A valine, the middle one of three in a row, sits on a greasy helix of the maize disease resistance protein BAK6. Our starting design, an 84-residue minibinder, gathers several side chains around it.

Target sequence: NTDGDILYKQRLAWEDPNNVLQSWDPTLANPCTWFHVTCNLNNSVIRVDLGKAGISGPLLPDLGALESLQYMELFGNSLNGSIPSTLGNLTDLISLDLWDNLLTGPIPTTLGSISTLRYLRLYENNLTGPIPPSFGNLTSLLELKLHRNSLSGSIPASLGNIKSLQFLKLNENMLTGTVPLEVLSLVVVGNLTELNIARNNLDGTVRSSGLRVTAVIQDMRIA

Starting binder: MKKAVDQFMVLVKKKYKDKDLKEEFKKFKKKLLKVADKYEGSDDEDGAYKEFEEVIVDFLDEVDNPPESMKRRFLTLMVLFLNN

In silico complex, binder last:
């Protein structure tokens, strides 16, 4: 089974001191009885759920070949290295949860190709570089949480295209420029209920808490 | 402050694009510009915010009577534009 081979290769690349991957047995016909793995009726993997599992090591590009994957839940581990650009090939993906890891390097622009994506949570890592303008293509997206990284550059105006967006958290990065009018329009004409831009290098100031229903925060710079 | 009023009006017109409010928008913008003129160069930020709030809330109640949460969103946006 191709999906099982992909996941077993990934198991071999990870340190697993808590033995949470012990059931990932490559001698079985498919991975669908492995703990933390959920399959559809055709025995294709649709979920991998390894939140807070004590795992460390890289994400292999081979994960992009899990063609039916809908949920990649790998938050709260010690995953390192970069996010593989091949994850953009996961065209059925609904949720990508990689938050609270040790991931580095840029956010792949290819993630903007995953039109089914509803939840993109990459916060609390060491990610760098710009927020990809291609994320404006994620027109099903409900949550974009990129806070607590080292992201730079301006907030792309294209994020204003995501009319479905309810939560946009970009706080605690190194973002510059002003918040685009296109993005702000989501607060009144879209579905955006939270916008958090605090603790960046953005132009202007935003009053804290007392004047806001939506968390539009732009802190003064810490000297 | 005039730039902030212009930016704010773009969002107001976008929100209420399906209503025939051409004259109401014109009157509203004029009132906002009056507040902007009154407080341009002033140290009285709280006075300015209070007067902007009154004008904005009166307009929203007249044309839509939206929930308090929507009113607060518009007020937050005005404060954001004024602080740019």
């Amino acid at each position: 089974n191709t999906d099982g081979d992909i996941l077993y290769k990934q198991r071999l690349a990870w340190e697993d001191p808590n033995n949470v991957l012990q059931s990932w047995d490559p001698t079985l016909a498919n991975p669908c009885t492995w703990f933390h793995v959920t399959c559809n009726l055709n025995n294709s993997v649709i979920r991998v759920d390894l939140g807070k599992a004590g795992i460390s090591g890289p994400l292999l590009p081979d994960l992009g070949a899990l063609e039916s994957l809908q949920y990649m839940e790998l938050f709260g581990n010690s995953l390192n290295g970069s996010i593989p650009s091949t994850l953009g090939n996961l065209t059925d993906l609904i949720s990508l949860d990689l938050w609270d890891n040790l991931l580095t390097g840029p956010i792949p622009t290819t993630l903007g190709s995953i039109s089914t994506l509803r939840y993109l949570r990459l916060y609390e890592n060491n990610l760098t570089g710009p927020i990809p303008p291609s994320f404006g293509n994620l027109t099903s997206l409900l949550e974009l949480k990129l806070h607590r990284n080292s992201l730079s550059g301006s907030i792309p105006a294209s994020l204003g295209n995501i009319k479905s967006l309810q939560f946009l958290k970009l706080n605690e990065n190194m973002l510059t420029g002003t918040v685009p009018l296109e993005v702000l329009s989501l607060v009144v004409v879209g579905n955006l209920t939270e916008l958090n831009i605090a603790r960046n290098n953005l132009d202007g100031t935003v009053r804290s808490s007392g004047l806001r229903v939506t968390a539009v925060i732009q802190d003064m710079r810490i000297a | 402050m005039k730039k902030a009023v212009d930016q704010f009006m773009v969002l107001v017109k976008k929100k209420y694009k399906d209503k025939d409010l051409k004259e109401e928008f014109k009157k509203f913008k004029k009132k906002l510009l009056k507040v902007a003129d009154k407080y341009e160069g002033s140290d009285d930020e709280d006075g300015a915010y209070k007067e902007f709030e009154e004008v904005i809330v009166d307009f929203l109640d007249e044309v839509d009577n939206p929930p308090e949460s929507m009113k607060r969103r518009f007020l937050t946006l005005m404060v954001l534009f004024l602080n740019n």

That valine is the target's V188, and the binder meets it with helices 1 and 4. All structures and binding outcomes here are computed; none is measured. Each mutant is compared with the template, the best design so far. Below, residues numbered up to 84 are the binder's, and higher numbers are the target's.

## Mutant 1: T76Y

T76, on binder helix 4, rests against the target's V216. With tyrosine there, predicted binding is essentially unchanged. The ring lies against neighboring I217, apparently trading one hydrophobic contact for another.

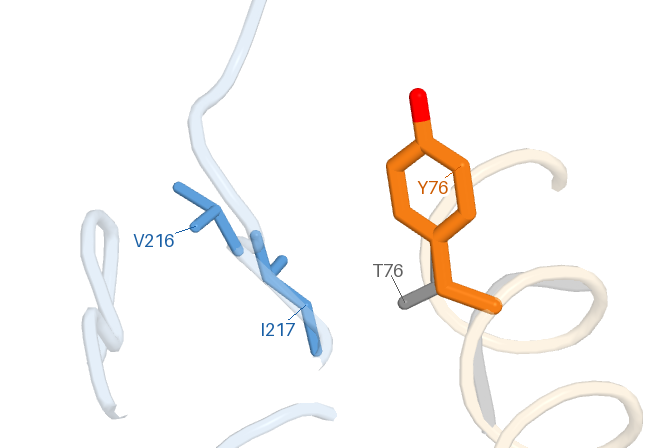
T76Y near V216 and I217, with the old binder laid onto the new pose, the old side chain gray, the new one orange and target residues blue. Dashes in these pictures mark polar contacts in a single prediction; the discussion ignores those that don't recur across predictions.

## Mutant 2: S69E

S69, also on helix 4, has no steady partner. Glutamate leaves predicted binding about the same. The pose shifts and E69 reaches I222 and D219, where repulsion between like charges may offset the added contact.

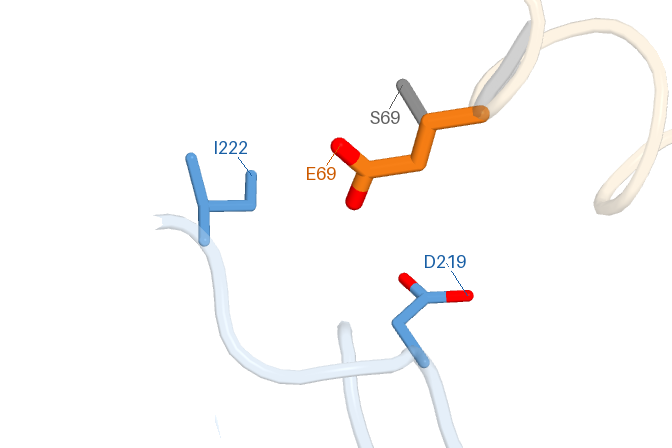
S69E beside target D219 and I222, with the old binder laid onto the new pose.

## Mutant 3: D58N

D58, on helix 3, makes no lasting contact with the target. Predicted binding holds level when it becomes asparagine. N58 also stays out of the interface, so the charge probably matters little.

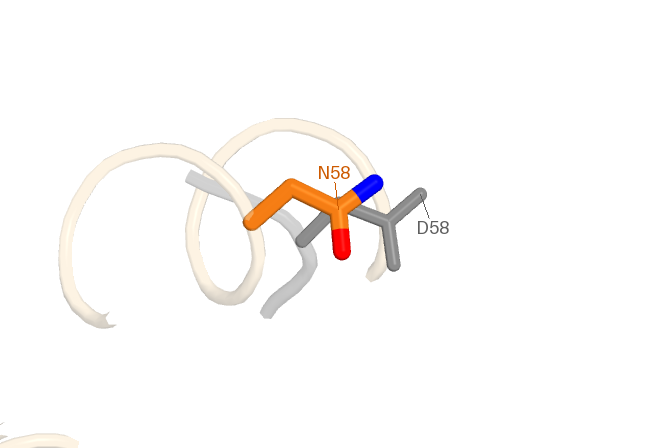
D58N, with no target residue close enough to draw.

## Mutant 4: K14S

K14, on helix 1, leans on the target's V189. Shortening it to serine makes predicted binding far weaker, and the binder can no longer be placed reliably. Lysine's long carbon stem likely gives V189 a hydrophobic cover that serine cannot.

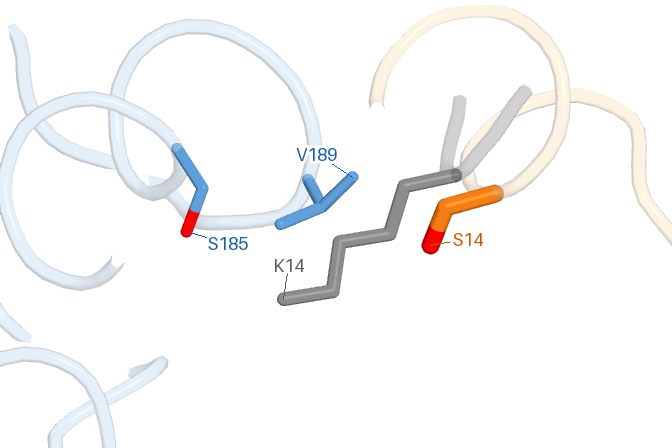
K14S with target S185 and V189.

## Mutant 5: T76W

The threonine against V216 now becomes tryptophan. Predicted binding is improved, and this mutant becomes the template. W76 touches L184, A215 and I217, while the binder's R73 gains a hydrogen bond to the L192 backbone. The wider hydrophobic reach may help in this pose, though tyrosine showed that a ring alone is not enough.

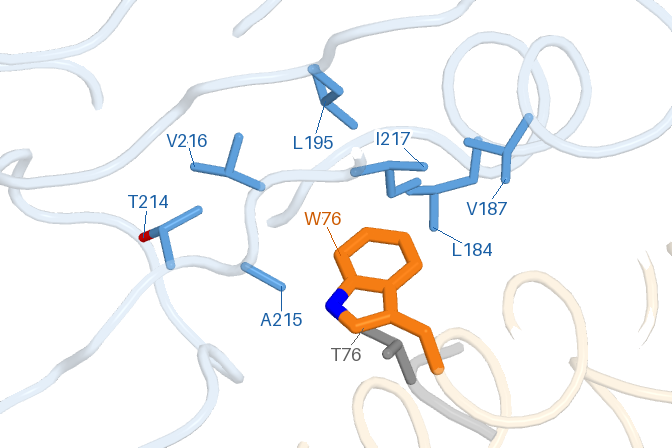
T76W among target L184, A215, V216 and I217.

## Mutant 6: L80D

L80, on helix 4, contacts the target's L184. Swapping in aspartate has little effect on predicted binding. The binder shifts, and D80 touches T214 and forms a salt bridge with R212, which may repay the lost hydrophobic contact.

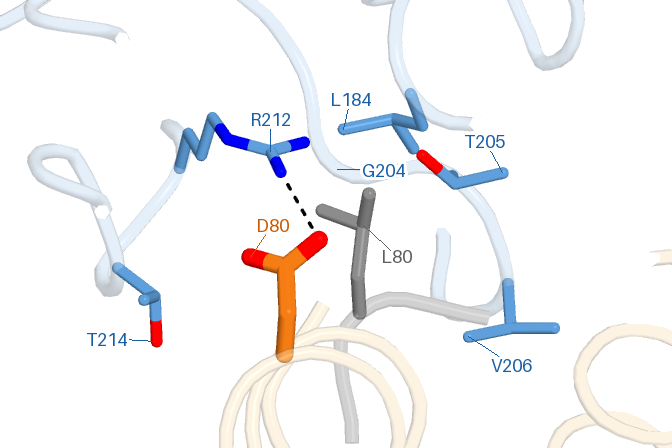
L80D with target L184, R212 and T214.

## Mutant 7: R72K

R72, on helix 4, only grazes M220. Predicted binding is unchanged with lysine. K72 keeps the charge and finds no steady partner, suggesting that little depended on that contact.

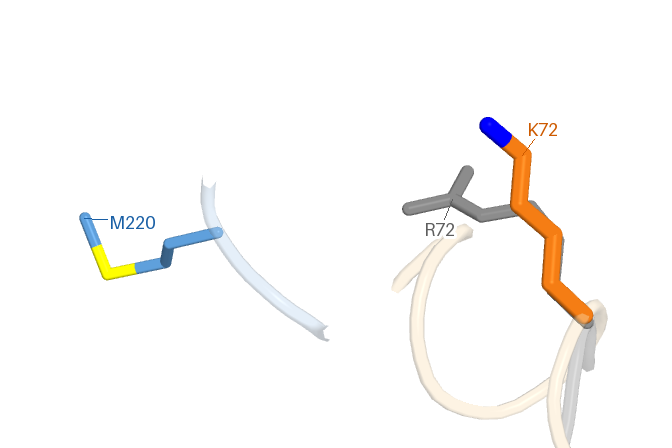
R72K near target M220.

## Mutant 8: W76I

Isoleucine replaces the tryptophan that spans L184, A215 and I217. Predicted binding stays about level, so the template keeps W76. I76 meets L211 instead, which may be an adequate substitute as a hydrophobic partner.

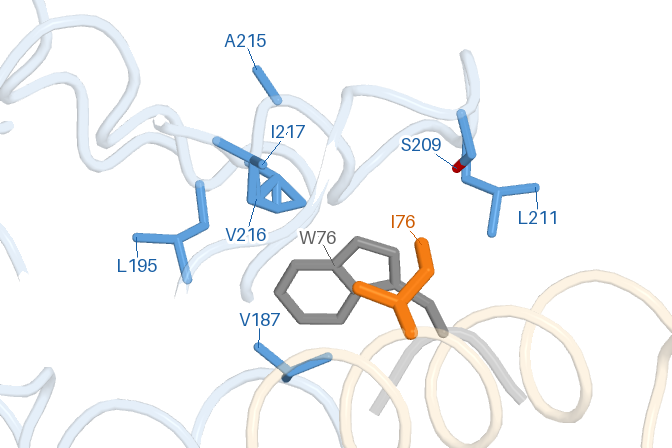
W76I with target L211, A215 and I217.

## Mutant 9: L11V and K14L

On helix 1, L11 touches L184 and S185, while K14 lies against S185 and V189, near the like charge of the target's K163. With valine at 11 and leucine at 14, predicted binding is slightly stronger, and both mutations carry forward.

In a shifted pose, V11 meets L181, S185 and V188, and L14 covers V189. At the binder's far end, N83 and N84 gain hydrogen bonds to the backbones of T205 and V179. Leucine plausibly supplies lysine's greasy reach without its charge, but neither mutation can be credited alone.

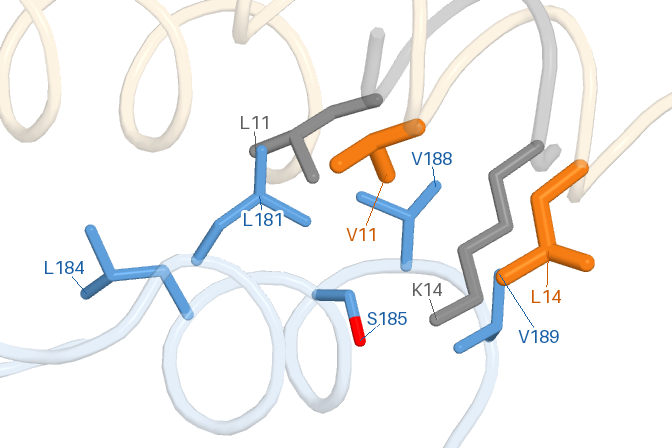
L11V and K14L facing target L181, S185, V188 and V189.

## Mutant 10: L77F

L77, on helix 4, nestles against L184 and V188. Phenylalanine sharply reduces predicted binding. The ring touches both, along with L181, S185 and V187, but the binder's Q7, V10 and V11 all lose L181. The extra bulk seems to crowd helix 1 off its footing.

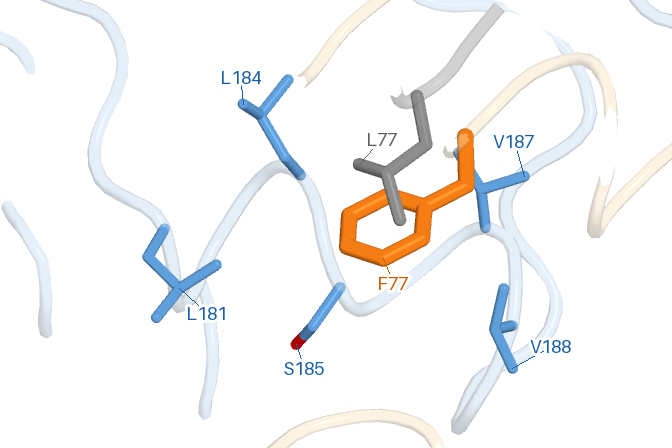
L77F against target L181, L184, S185, V187 and V188.

## Mutant 11: F81I

One turn along, F81 covers L181 and L184. Predicted binding is much weaker with isoleucine, and no dependable pose emerges. Isoleucine branches right next to the backbone and may fit this helical position poorly, though there are no contacts to confirm that.

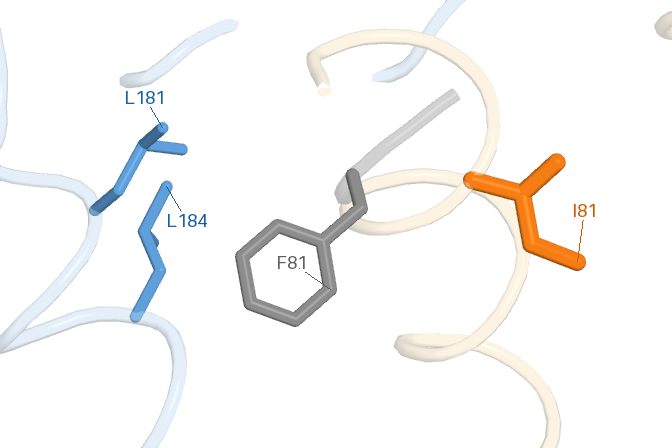
F81I with target L181 and L184.

## Mutant 12: W76Y

In the current template, W76 lies against I217 and Q218. Tyrosine makes no real difference to predicted binding. It keeps I217 and picks up M220, so one ring appears to stand in for the other.

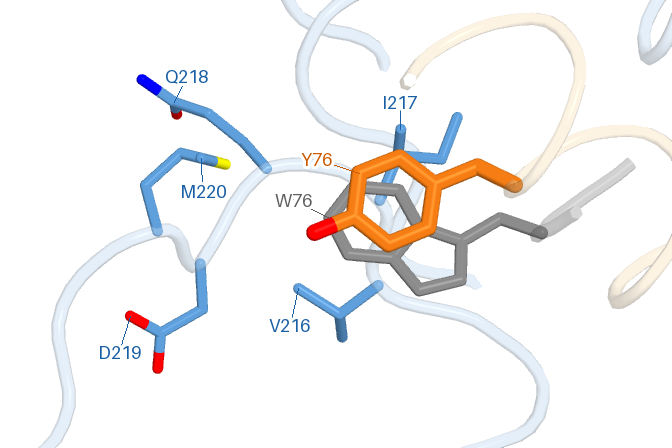
W76Y beside target I217, Q218 and M220.

## Mutant 13: W76T

The same tryptophan, on I217 and Q218, reverts to the starting threonine. Predicted binding is stronger, making this the template. T76 keeps I217, and the binder's N84 gains contact with L184. Tryptophan had already lost L184 and A215 when helix 1 was mutated, so its earlier advantage probably depended on the earlier pose.

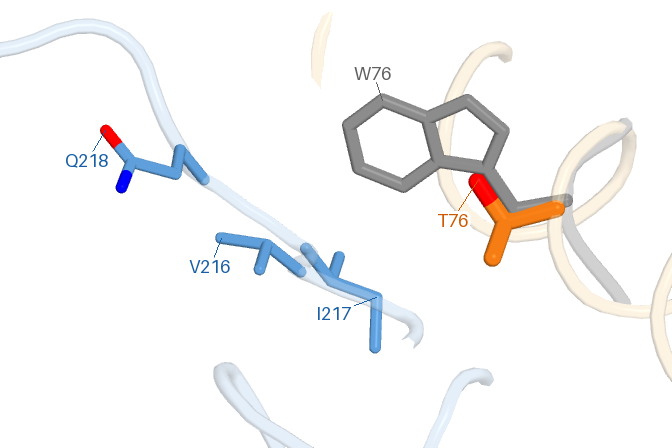
W76T with target V216, I217 and Q218.

## Mutant 14: M70T and N83Q

On helix 4, M70 brushes V188, while N83 pairs backbone to backbone with T205 and also hydrogen bonds to its side chain. Together, the mutations reduce predicted binding. T70 has no steady contact. Q83 keeps the backbone pairing and reaches R207 and R212, but loses the bond to the T205 side chain. This mutant alone cannot divide the blame.

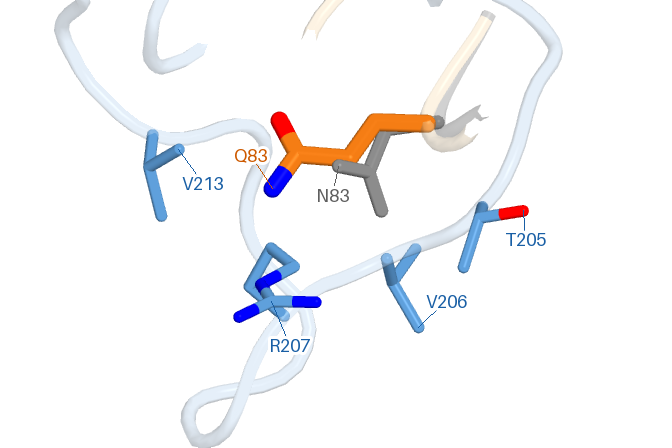
N83Q with target T205, V206, R207 and V213.

## Mutant 15: V10I

V10, on helix 1, touches L181. Predicted binding is much the same with isoleucine. I10 meets the same leucine, and its extra carbon seems to add little.

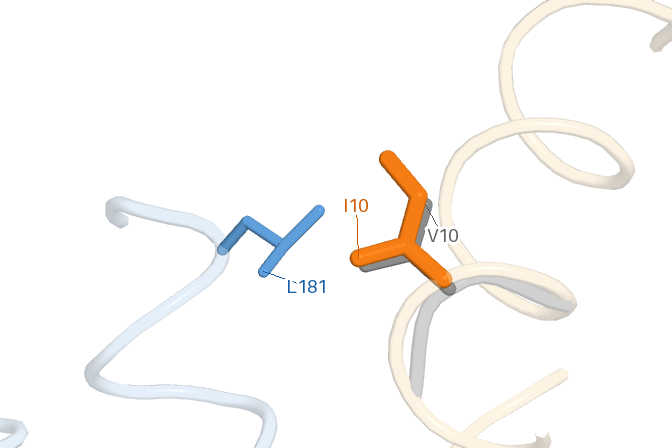
V10I against target L181.

## Mutant 16: E45Y

E45, on helix 3, has no stable partner in this template. A tyrosine here leaves predicted binding unchanged. Y45 lies along R207 and S208 and hydrogen bonds to the latter. Losses elsewhere, including a bond from N83 to T205, may cancel the gain.

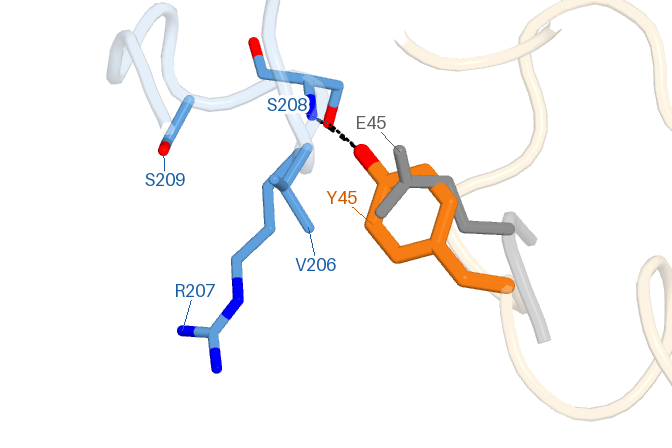
E45Y alongside target R207 and S208.

## Mutant 17: R73E and N83H

R73, on helix 4, hydrogen bonds to the backbones of V187 and L192, touches V187 and I217, and forms a salt bridge with D219. N83 holds T205. With glutamate and histidine in their places, predicted binding is about level.

E73 retains only I217 and brings a like charge near D219. H83 preserves the bonds to T205 and adds R207 and V213. A gain at one site could be masking a loss at the other, but neither is tested alone.

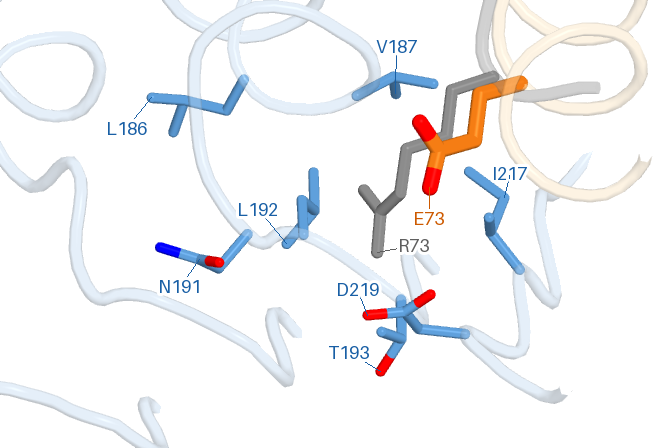
R73E with target V187, L192, I217 and D219.

## Mutant 18: N83Q

The asparagine bonded to T205 becomes glutamine, this time with M70 intact. Predicted binding is weaker, so this mutation is enough to cause a loss. Q83 keeps the backbone pairing but turns toward V206 and the R207 backbone. Its longer side chain may overshoot the T205 hydroxyl, which asparagine and histidine can both engage.

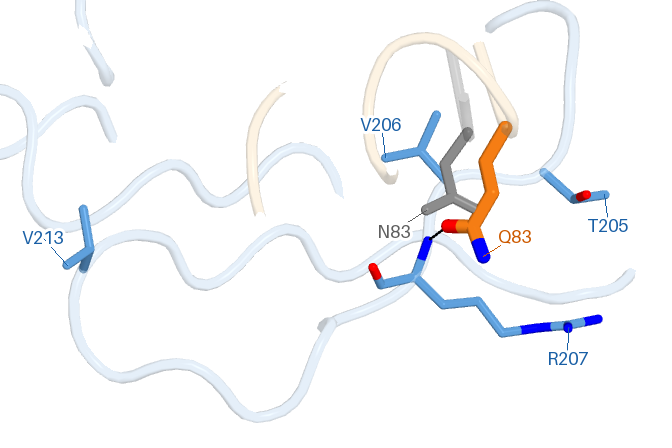
N83Q near target T205, V206 and R207.

## Mutant 19: F81L

Leucine takes the place of the phenylalanine on L181 and L184. Predicted binding is slightly improved, and the mutation is kept. L81 only skims those two leucines, while the binder's T76 gains V187. The contacts do not readily explain the gain, but leucine, like phenylalanine and unlike isoleucine, branches away from the backbone and may suit the helix.

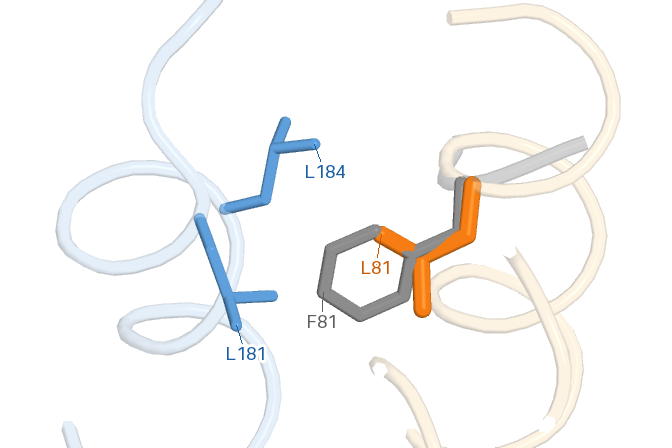
F81L beside target L181 and L184.

## The best design

Mutant 19 is the best overall. It differs from the start by L11V, K14L and F81L, its predicted binding is far stronger, and its interface is modelled with confidence.

Final binder: MKKAVDQFMVVVKLKYKDKDLKEEFKKFKKKLLKVADKYEGSDDEDGAYKEFEEVIVDFLDEVDNPPESMKRRFLTLMVLLLNN

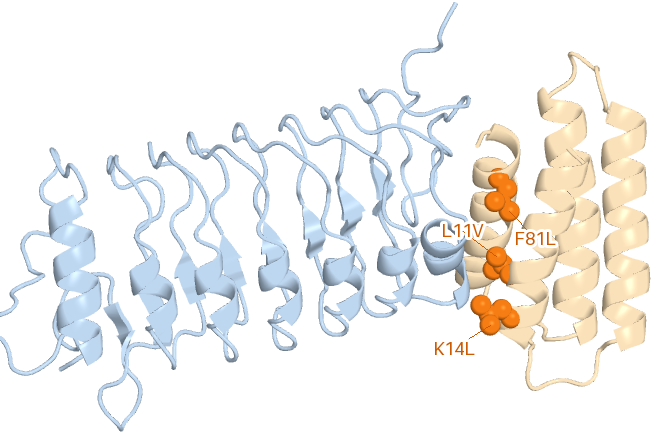
The final complex, with the target pale blue, the binder pale orange and the side chains that differ from the start as orange spheres.

## What BAK6 wants from a binder

The predictions favor a hydrophobic face of medium-sized side chains over the target helix from L181 to V189. Binder helix 1 supplies V10, V11 and L14, and helix 4 supplies F74, L77 and L80. Position 14 seems to need enough carbon to cover V189. Leucine is much preferred to phenylalanine at 77, and slightly preferred at 81.

Hydrogen bonds border this patch: R73 to the V187 and L192 backbones, N83 to T205, and N84 to V179. Asparagine is favored over glutamine at 83, although only its backbone pairing persists in the final model. Position 76 accepts varied side chains, with threonine favored once V11 and L14 are present, and position 80 tolerates aspartate in a shifted pose.

The predictions argue against serine at 14, phenylalanine at 77, isoleucine at 81 and glutamine at 83. Extra contacts at the rim, from positions 45 or 69, bring no predicted gain; the fit against the target's greasy helix appears to matter more.